We begin with an antibody Fv whose heavy and light chains both rest on a PAS domain-containing protein from an Actinomycetes bacterium. Every structure and outcome you will meet is a computer prediction, untested by experiment.

Here is the target: MTNLARLTADSAPGRAAERDDPTHFCTHCGSLFDPSEVNGERPQRRRVCAECGLGVILTCAKTTLDSEGAVFLVVTSDLRISAASEEAERFFRIPEGLYGRPLLSVVTSPDGVGDLARHVVRAASGSRQTVTMPVEAASSRLPAGAIAARIGGCASPPAALLVIETARA

And here is the starting design: VH: QVQLQESGPGLVKPSETLSLTCTVSGGSISEEGLFWTWIRQSPGKGLEWIGHINHNGITDYNPSLKSRLTISIDTSKTQFSLKLSSVTAADTAIYYCVRWDVDYAFDIWGQGTMVTVSS VL: DIQMTQSPSSLSASVGDRVTITCQASQDVYYLLNWYQQKPGKAPKLLIYDAKKLHTGVPSRFSGSGSGTDFTFTISSLQPEDIATYFCQHGPPNPAAFGGGTKVEIK

Folding the sequences together gives this model.
Amino acid sequence: MTNLARLTADSAPGRAAERDDPTHFCTHCGSLFDPSEVNGERPQRRRVCAECGLGVILTCAKTTLDSEGAVFLVVTSDLRISAASEEAERFFRIPEGLYGRPLLSVVTSPDGVGDLARHVVRAASGSRQTVTMPVEAASSRLPAGAIAARIGGCASPPAALLVIETARA
Amino acid sequence: QVQLQESGPGLVKPSETLSLTCTVSGGSISEEGLFWTWIRQSPGKGLEWIGHINHNGITDYNPSLKSRLTISIDTSKTQFSLKLSSVTAADTAIYYCVRWDVDYAFDIWGQGTMVTVSS
Amino acid sequence: DIQMTQSPSSLSASVGDRVTITCQASQDVYYLLNWYQQKPGKAPKLLIYDAKKLHTGVPSRFSGSGSGTDFTFTISSLQPEDIATYFCQHGPPNPAAFGGGTKVEIK
């Protein structure tokens, strides 16, 4: 009852007044693409990133991901990392890479791993809300500092997108 | 209060399709953060998660059953369903429909329905 | 895949006894572990979620503890109505993994 943010962006003007405005992004390099560039010329089977050639193109709300080259993780409802941006690989520095790892082996939260897990599962299940919460790298090797994650849904296929905000939350 | 009730045939012939429906009453099937789940229980395998669907139609299936399994939701009838094709005696079990609440766990269970696969 | 191992598989105790059941995960599951009670002929019922939080309406004699791979479920003073099989379960909901159960009986 309390979640009234389930909106569609394909409606009449004014209903999606920038709050649910979609963006397309590459799961590898983090390049952002205008919806008109993707919808008009890119069939679903050709969803490989034109900029780097390595990632696939997913969709999320601009409120979740609003900058190029971000540190982010794509996480499925089973709490496993299904993709990570190249900047996320540099940030976490896991030797074997982030793909396929349990999220909670890489990221924890001082607010509790249960709450982190719940926000991720909601986002992967189609929630239109973007939630920000404090997070920590699970390894103590990263520099001290305030770290937050913006957590929102992404689509085709459904998953959660965790965008790591460093230092300037 | 939310209640879940399984319905469907209790006897299914080998090689045919097991089909069950869960009716949800006393609440909405369309709430965010709820996963409408099938779990079965047998003496040989205990409790086994089959799969689930949410109100957006997003499904996840047990990999061992995925090739034979379809879970569907009908929000207008407040129902979700299970179809398991090509059944064998190994599919004989009590089938439960269950709600997973992301804030809790499997918090509401149907009473279960016995399904026997036999000639 | 995460496997949940419960012990013991069965136990007998007297009314008023403290009963302890353990659950061991094959991998770190943090606090994402739940406990259920199944009375004979009935569906399971959620007792404890997130390792230690009591679900609504659950008597305080039930408790849970642990994190990571080792979890404990306790009935502080066994009552006749506590005859049941108890299951642990690891979330998230995909895939759900259940322990094999512990059957609790009264001597």

Binder residues carry H: or L: for the heavy or light chain, and target residues have no prefix. Numbering runs sequentially along each chain, without a standard antibody scheme.

The Fv straddles a target helix bearing Ala117, Arg118, Val121, Arg122 and Ser125. H:Phe35, H:Val102 and L:Leu32 pack against it, while L:Asp50 and H:Asp103 form salt bridges to its arginines. CDR-H2 grips the helix's end, and CDR-L3 lies beside Asp78 and Leu79. We compare each mutant with the reference, meaning the best design so far.

Our first edit is H:glutamate 32 to asparagine, in CDR-H1, where the glutamate lies against Ser127 and hydrogen bonds to it. Predicted affinity is far lower. The mutant has no reliable pose, so we cannot read its contacts. With Arg122 and Arg128 nearby, losing the negative charge is a plausible cause.

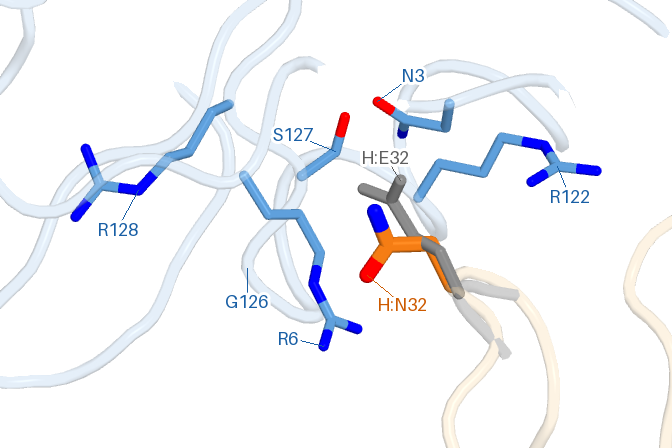
H:glutamate 32 to asparagine, overlaid on the earlier pose near Arg122, Ser127 and Arg128, with the old side chain gray, the new one orange and target residues blue. Dashes in these pictures mark polar contacts in a single prediction; the text goes by what most predictions agree on, which may be fewer bonds.

Over in CDR-L1, we take L:tyrosine 31 to arginine. The tyrosine only grazes Val113. This mutant ranks higher and becomes the reference. The arginine makes the same marginal contact, so the contacts leave the gain unexplained.

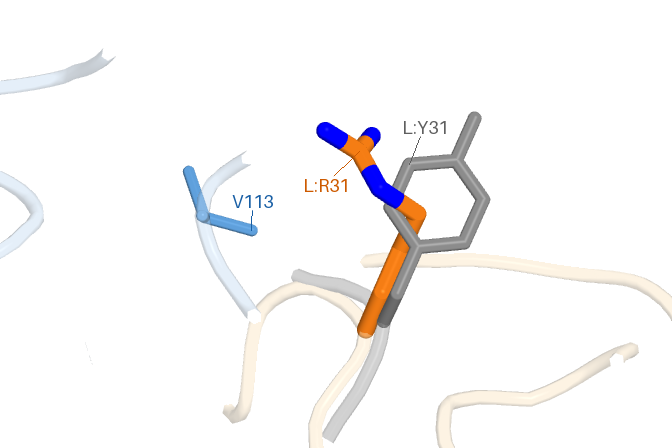
L:tyrosine 31 to arginine, beside Val113.

Next comes H:glutamate 31 to aspartate, at a CDR-H1 position with no lasting hold on the target. Predicted affinity is about the same, and we keep the reference. The aspartate finds no partner either. Its neighbour H:Glu32 lets go of Ser127, which suggests that this particular hydrogen bond is dispensable.

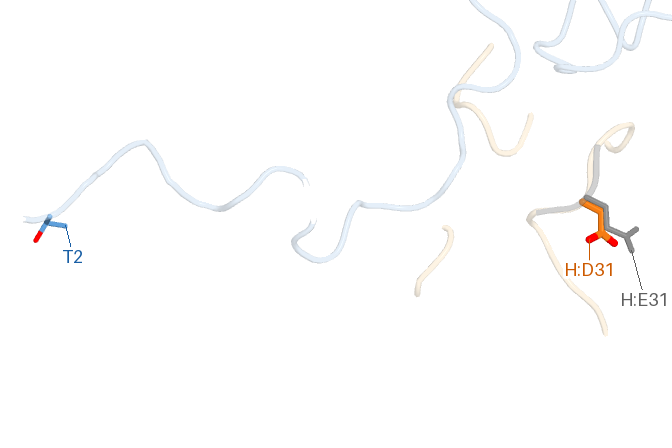
H:glutamate 31 to aspartate, with Thr2.

Now two edits together: H:histidine 55 to glutamate and L:asparagine 94 to serine. The histidine, in CDR-H2, has no regular contact, while the asparagine, in CDR-L3, hydrogen bonds to Ser77. The pair gives a better predicted binder, and both edits go forward.

The glutamate also stays clear of the target, and the serine just brushes Asp78. The pose shifts, moving L:Pro93 off Val121 and onto Asp78 and Leu79, while L:Pro92 loosens from Leu79 and H:Asp60 loses its hydrogen bond to Ser77. Perhaps CDR-L3 sits more comfortably this way, but we cannot credit either edit alone.

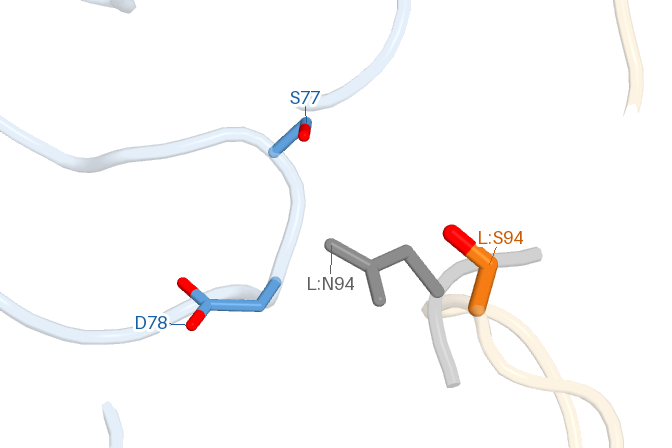
L:asparagine 94 to serine, near Ser77 and Asp78.

Consider H:phenylalanine 35 to tyrosine with H:aspartate 103 to tyrosine. The CDR-H1 phenylalanine packs against Val121 and Ser125. The CDR-H3 aspartate forms a salt bridge with Arg122, and its backbone hydrogen bonds to Arg118. This mutant ranks far lower.

H:Tyr35 hydrogen bonds to Ser125 but leaves Val121, and H:Tyr103 scarcely reaches Arg118. In the shifted pose H:Glu32 takes over Arg122, while H:Asn56 and H:Ile58 lose their contacts with Ser125 and Pro158, respectively. Giving up both a charge pair and hydrophobic packing probably does the damage, in proportions we cannot tell.

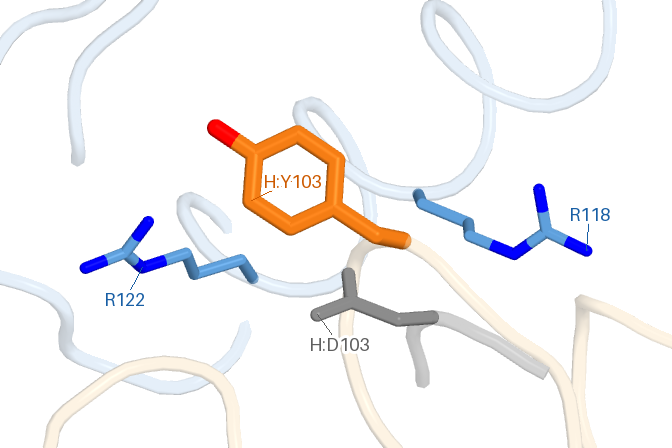
H:aspartate 103 to tyrosine, with Arg118 and Arg122.

The next mutant combines H:threonine 59 to isoleucine with L:proline 92 to glycine. The threonine, in CDR-H2, makes no consistent contact, and the proline, in CDR-L3, lightly touches Leu79, Ala117 and Val121. Together they are expected to hurt badly.

The isoleucine reaches Pro13, but the glycine holds nothing, and L:Pro93 slides from Leu79 back to Val121. Proline restricts the backbone whereas glycine frees it, so a slackened loop is one possibility, although the isoleucine may share the blame.

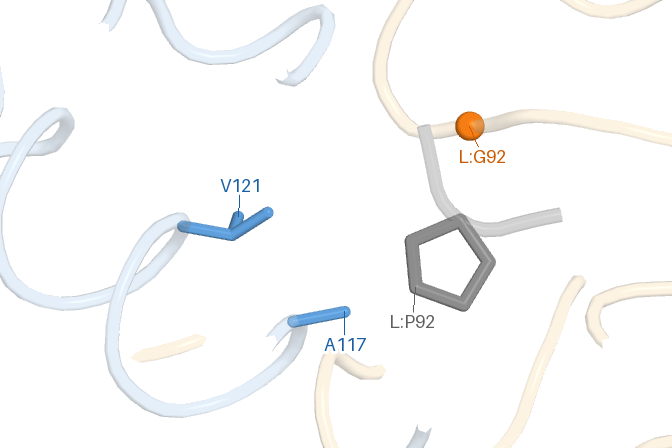
L:proline 92 to glycine, near Ala117 and Val121.

We return to H:glutamate 31 to aspartate, now on a reference that includes H:Glu55 and L:Ser94. The glutamate still has no stable partner. This time predicted affinity is lower. The aspartate has no partner either, and the contacts offer no explanation. Notice that one edit can fare differently in two backgrounds.

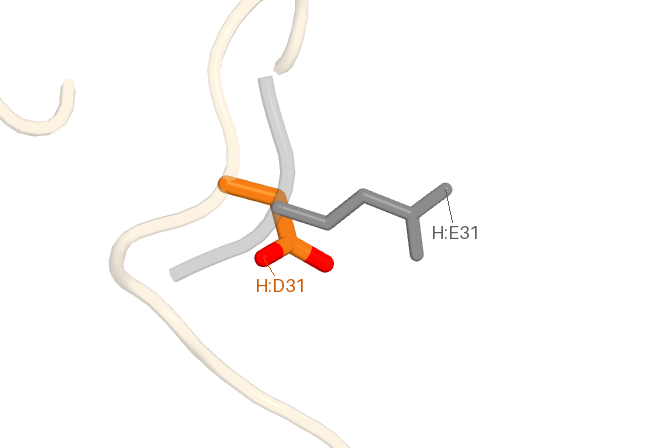
H:glutamate 31 to aspartate, with no target residue close enough to draw.

Now take L:leucine 32 to methionine with L:proline 93 to serine. The CDR-L1 leucine rests on Ala117, and the proline on Asp78 and Leu79. The ranking is essentially unchanged, so neither edit is kept.

The serine preserves the proline's contacts, while the methionine trades Ala117 for Leu79. As the pose shifts, H:Asp60 regains Ser77, and L:Tyr30 adds packing on Val113 and a hydrogen bond to the Leu104 backbone. Gains and losses may simply cancel.

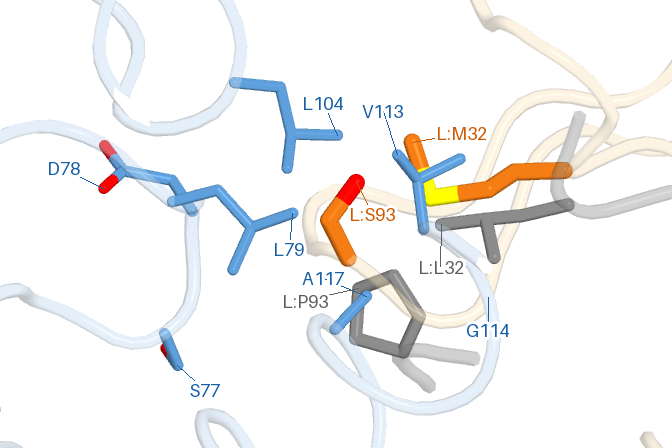
L:proline 93 to serine and L:leucine 32 to methionine, around Asp78, Leu79 and Ala117.

What about L:proline 93 to alanine, on its own? Again we start from a ring lying against Asp78 and Leu79. The edit is expected to help, and this mutant becomes the reference.

Alanine keeps both contacts. Around it, H:Asp60 hydrogen bonds to Ser77, L:Gln27 hydrogen bonds to Arg80, and L:Pro92 packs against Ala117. A small residue with a less constrained backbone may let the loop and its neighbours settle closer.

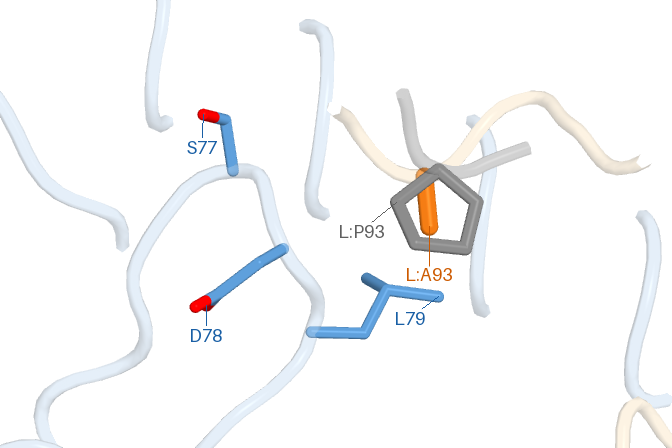
L:proline 93 to alanine, beside Ser77, Asp78 and Leu79.

In CDR-L2, we change L:aspartate 50 to asparagine. The aspartate forms a salt bridge with Arg118. The result is a poorer predicted binder. Asparagine only skims Gly114 and Arg118, and H:Phe35 comes off Val121. Because the two side chains are so similar in shape, the missing charge is the likely reason.

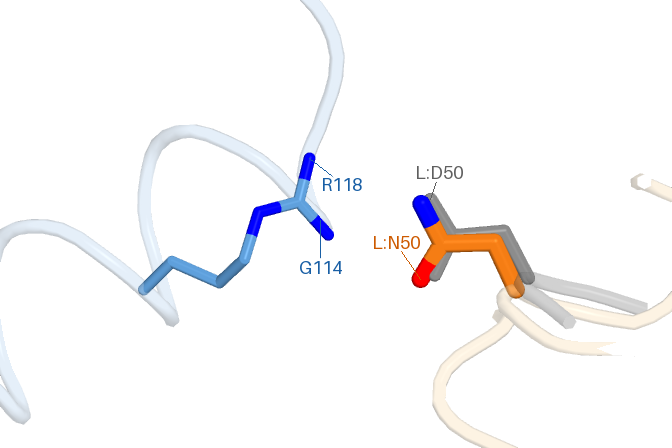
L:aspartate 50 to asparagine, near Gly114 and Arg118.

Back on the heavy chain, the edit is H:glutamate 32 to aspartate, shortening the side chain that hydrogen bonds to Ser127. Predicted affinity holds about level, and the reference stands. The aspartate forms a salt bridge with Arg122 instead, while H:Phe35 loses Val121. Set beside the asparagine mutant, this suggests that charge matters more here than length or exact partner.

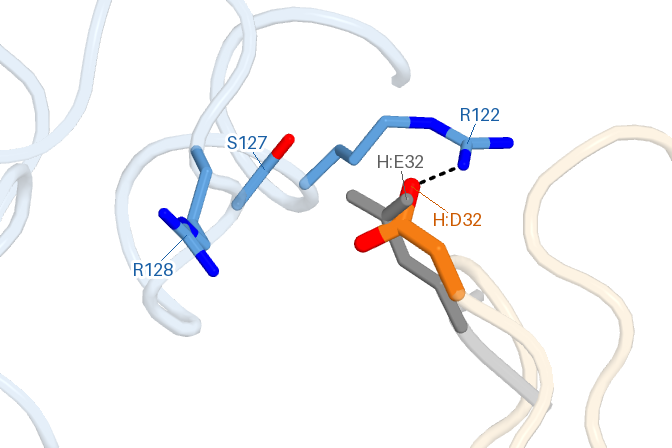
H:glutamate 32 to aspartate, among Arg122, Ser127 and Arg128.

Next is L:leucine 32 to tryptophan. In the current reference, the leucine nestles against Leu104 and Ala117. The mutant ranks much lower, and no dependable pose emerges. The double ring is probably too bulky for a space that takes leucine and, in the earlier paired edit, methionine.

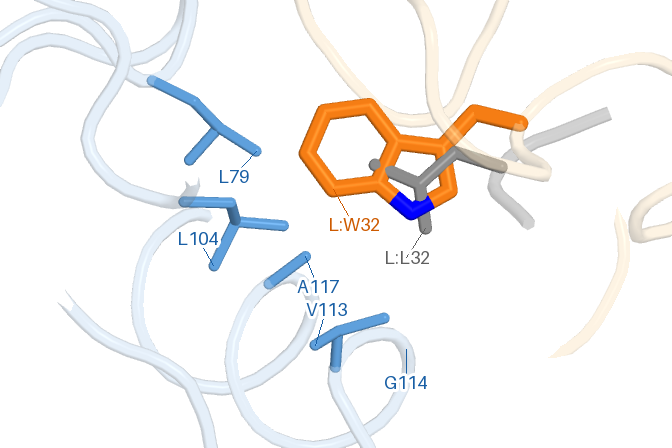
L:leucine 32 to tryptophan, with Leu79, Leu104 and Ala117.

Then we have H:glycine 33 to threonine, where CDR-H1 makes glancing contact with Arg122. The ranking hardly moves, and we leave the edit behind. Threonine touches Arg122 just as lightly, and both H:Phe35 and H:Val102 lose their packing on Val121. There seems to be room for a side chain, but the contacts do not explain why those losses cost so little.

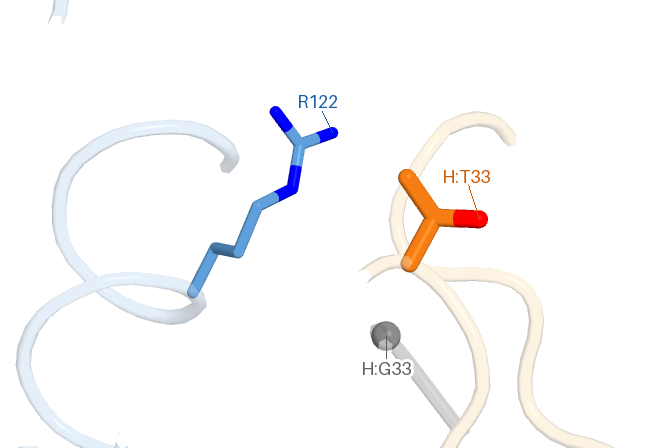
H:glycine 33 to threonine, next to Arg122.

We revisit the salt bridge to Arg118 with L:aspartate 50 to serine. Predicted affinity is lower. The serine does hydrogen bond to Arg118, and L:Tyr30 gains a bond to the Leu104 backbone. Still, taken with the asparagine result, it appears that a neutral polar group cannot replace the carboxylate facing this arginine.

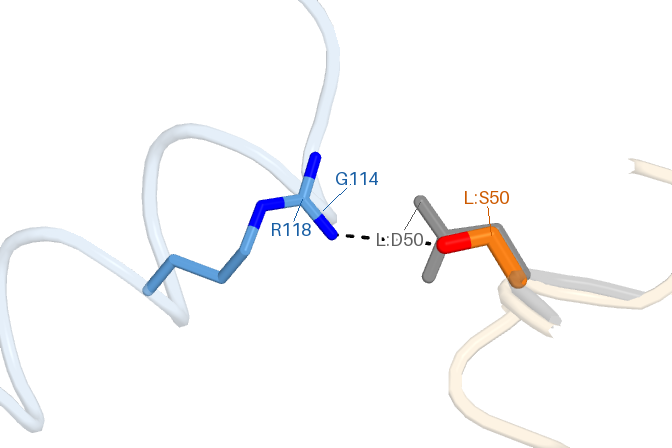
L:aspartate 50 to serine, near Gly114 and Arg118.

Now L:proline 92 to glutamate, replacing a ring that packs against Ala117 and Val121. This is a far poorer predicted binder. The glutamate forms a salt bridge with Arg118, but in a different pose. A charged group probably suits the small hydrophobic patch badly, and the loop also loses proline's rigidity.

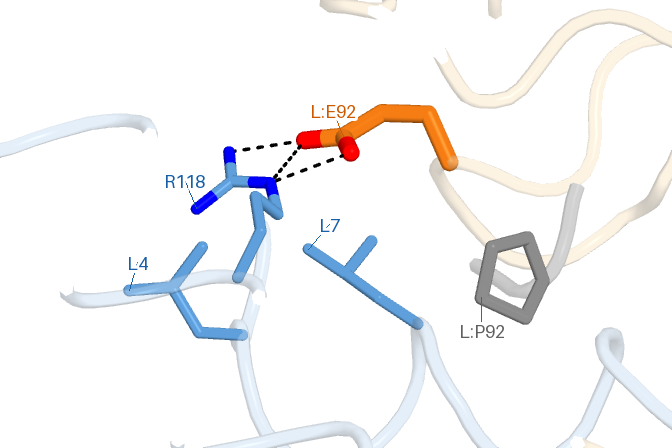
L:proline 92 to glutamate, with the old binder overlaid on the new pose, near Leu4, Leu7 and Arg118.

At the same position, we try L:proline 92 to valine, again removing the ring from Ala117 and Val121. The edit is expected to hurt severely.

Valine makes only faint contact with Asp78, Leu79 and Leu104. The pose shifts, breaking the hydrogen bonds from H:Asp60 to Ser77 and from L:Gln27 to Arg80, and pulling L:Leu32 off Ala117. Since valine is hydrophobic and similar in size, the shape proline gives the backbone looks important, which would fit the glycine and glutamate mutants too.

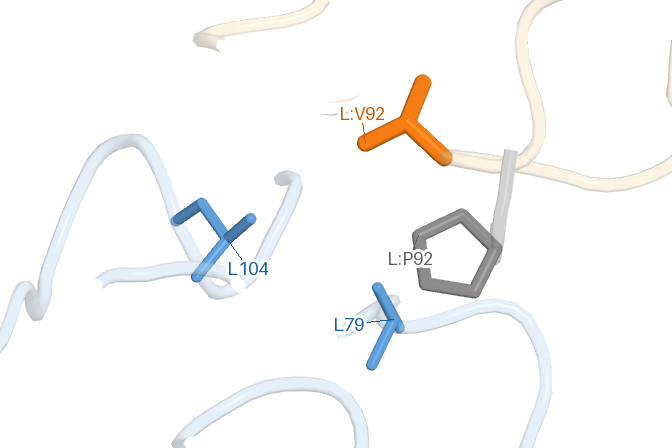
L:proline 92 to valine, with the old binder overlaid on the new pose, near Leu79 and Leu104.

Here we pair H:phenylalanine 35 to tyrosine with L:alanine 93 to phenylalanine. H:Phe35 sits on Val121 and Ser125, and L:Ala93 on Asp78 and Leu79. This mutant ranks lower.

The tyrosine again gains a hydrogen bond to Ser125 and gives up Val121. The new phenylalanine keeps alanine's partners, but L:Leu32 and L:Pro92 both lift off Ala117, and easing an unfavorable approach of L:Lys53 to Arg118 evidently does not compensate. The large ring may prop the light chain away, although neither edit is tested alone.

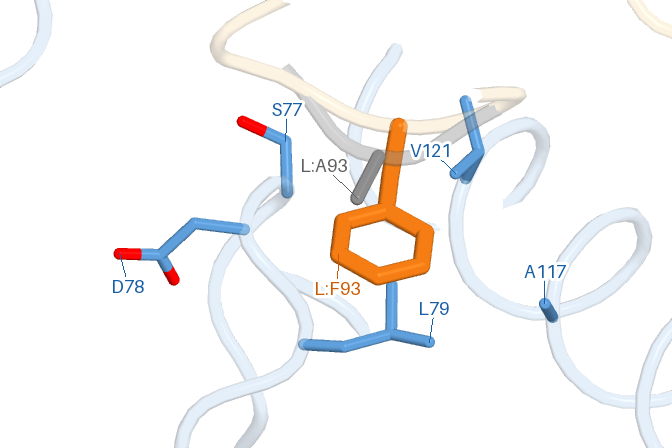
L:alanine 93 to phenylalanine, with Asp78, Leu79, Ala117 and Val121.

So the best design overall carries L:tyrosine 31 to arginine, H:histidine 55 to glutamate, L:asparagine 94 to serine and L:proline 93 to alanine. It ranks far higher than the start, with a confidently predicted interface.

Its sequence is: VH: QVQLQESGPGLVKPSETLSLTCTVSGGSISEEGLFWTWIRQSPGKGLEWIGHINENGITDYNPSLKSRLTISIDTSKTQFSLKLSSVTAADTAIYYCVRWDVDYAFDIWGQGTMVTVSS VL: DIQMTQSPSSLSASVGDRVTITCQASQDVYRLLNWYQQKPGKAPKLLIYDAKKLHTGVPSRFSGSGSGTDFTFTISSLQPEDIATYFCQHGPASPAAFGGGTKVEIK

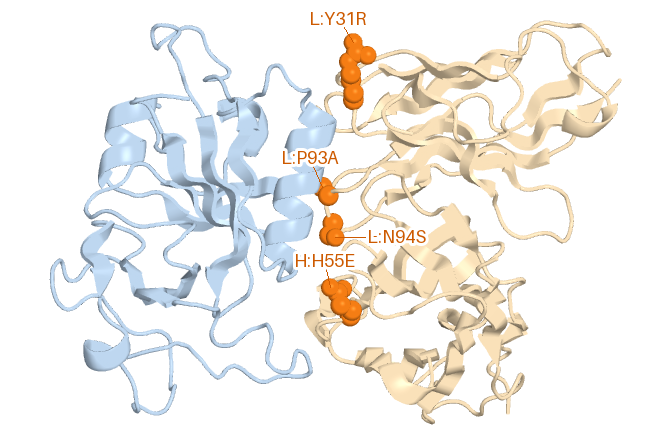
The final complex, with the target pale blue, the binder pale orange and side chains that differ from the start as orange spheres.

What does this target want? The predictions favor hydrophobic packing along its helix, with L:Leu32 and L:Pro92 on Ala117, and H:Phe35, H:Trp100, H:Val102 and L:Pro92 around Val121. They favor acids facing the arginines: L:Asp50 at Arg118, either acid at H:32 and, on less direct evidence, H:Asp103 at Arg122.

In CDR-L3, they favor proline at L:92 followed by a small alanine against Asp78 and Leu79, with L:Ser94 bonding backbone to backbone with Ser77. Arginine at L:31 is preferred to tyrosine, for reasons we cannot see. Hydrogen bonds from H:Asn54, H:Asp60, L:Gln27 and L:Tyr30 line the rim, though those positions are untested.

The predictions argue against neutralizing those acids, replacing L:Pro92 or crowding L:32 with tryptophan. More tentatively, because they appear only in paired edits, they disfavor tyrosine at H:35 and phenylalanine at L:93.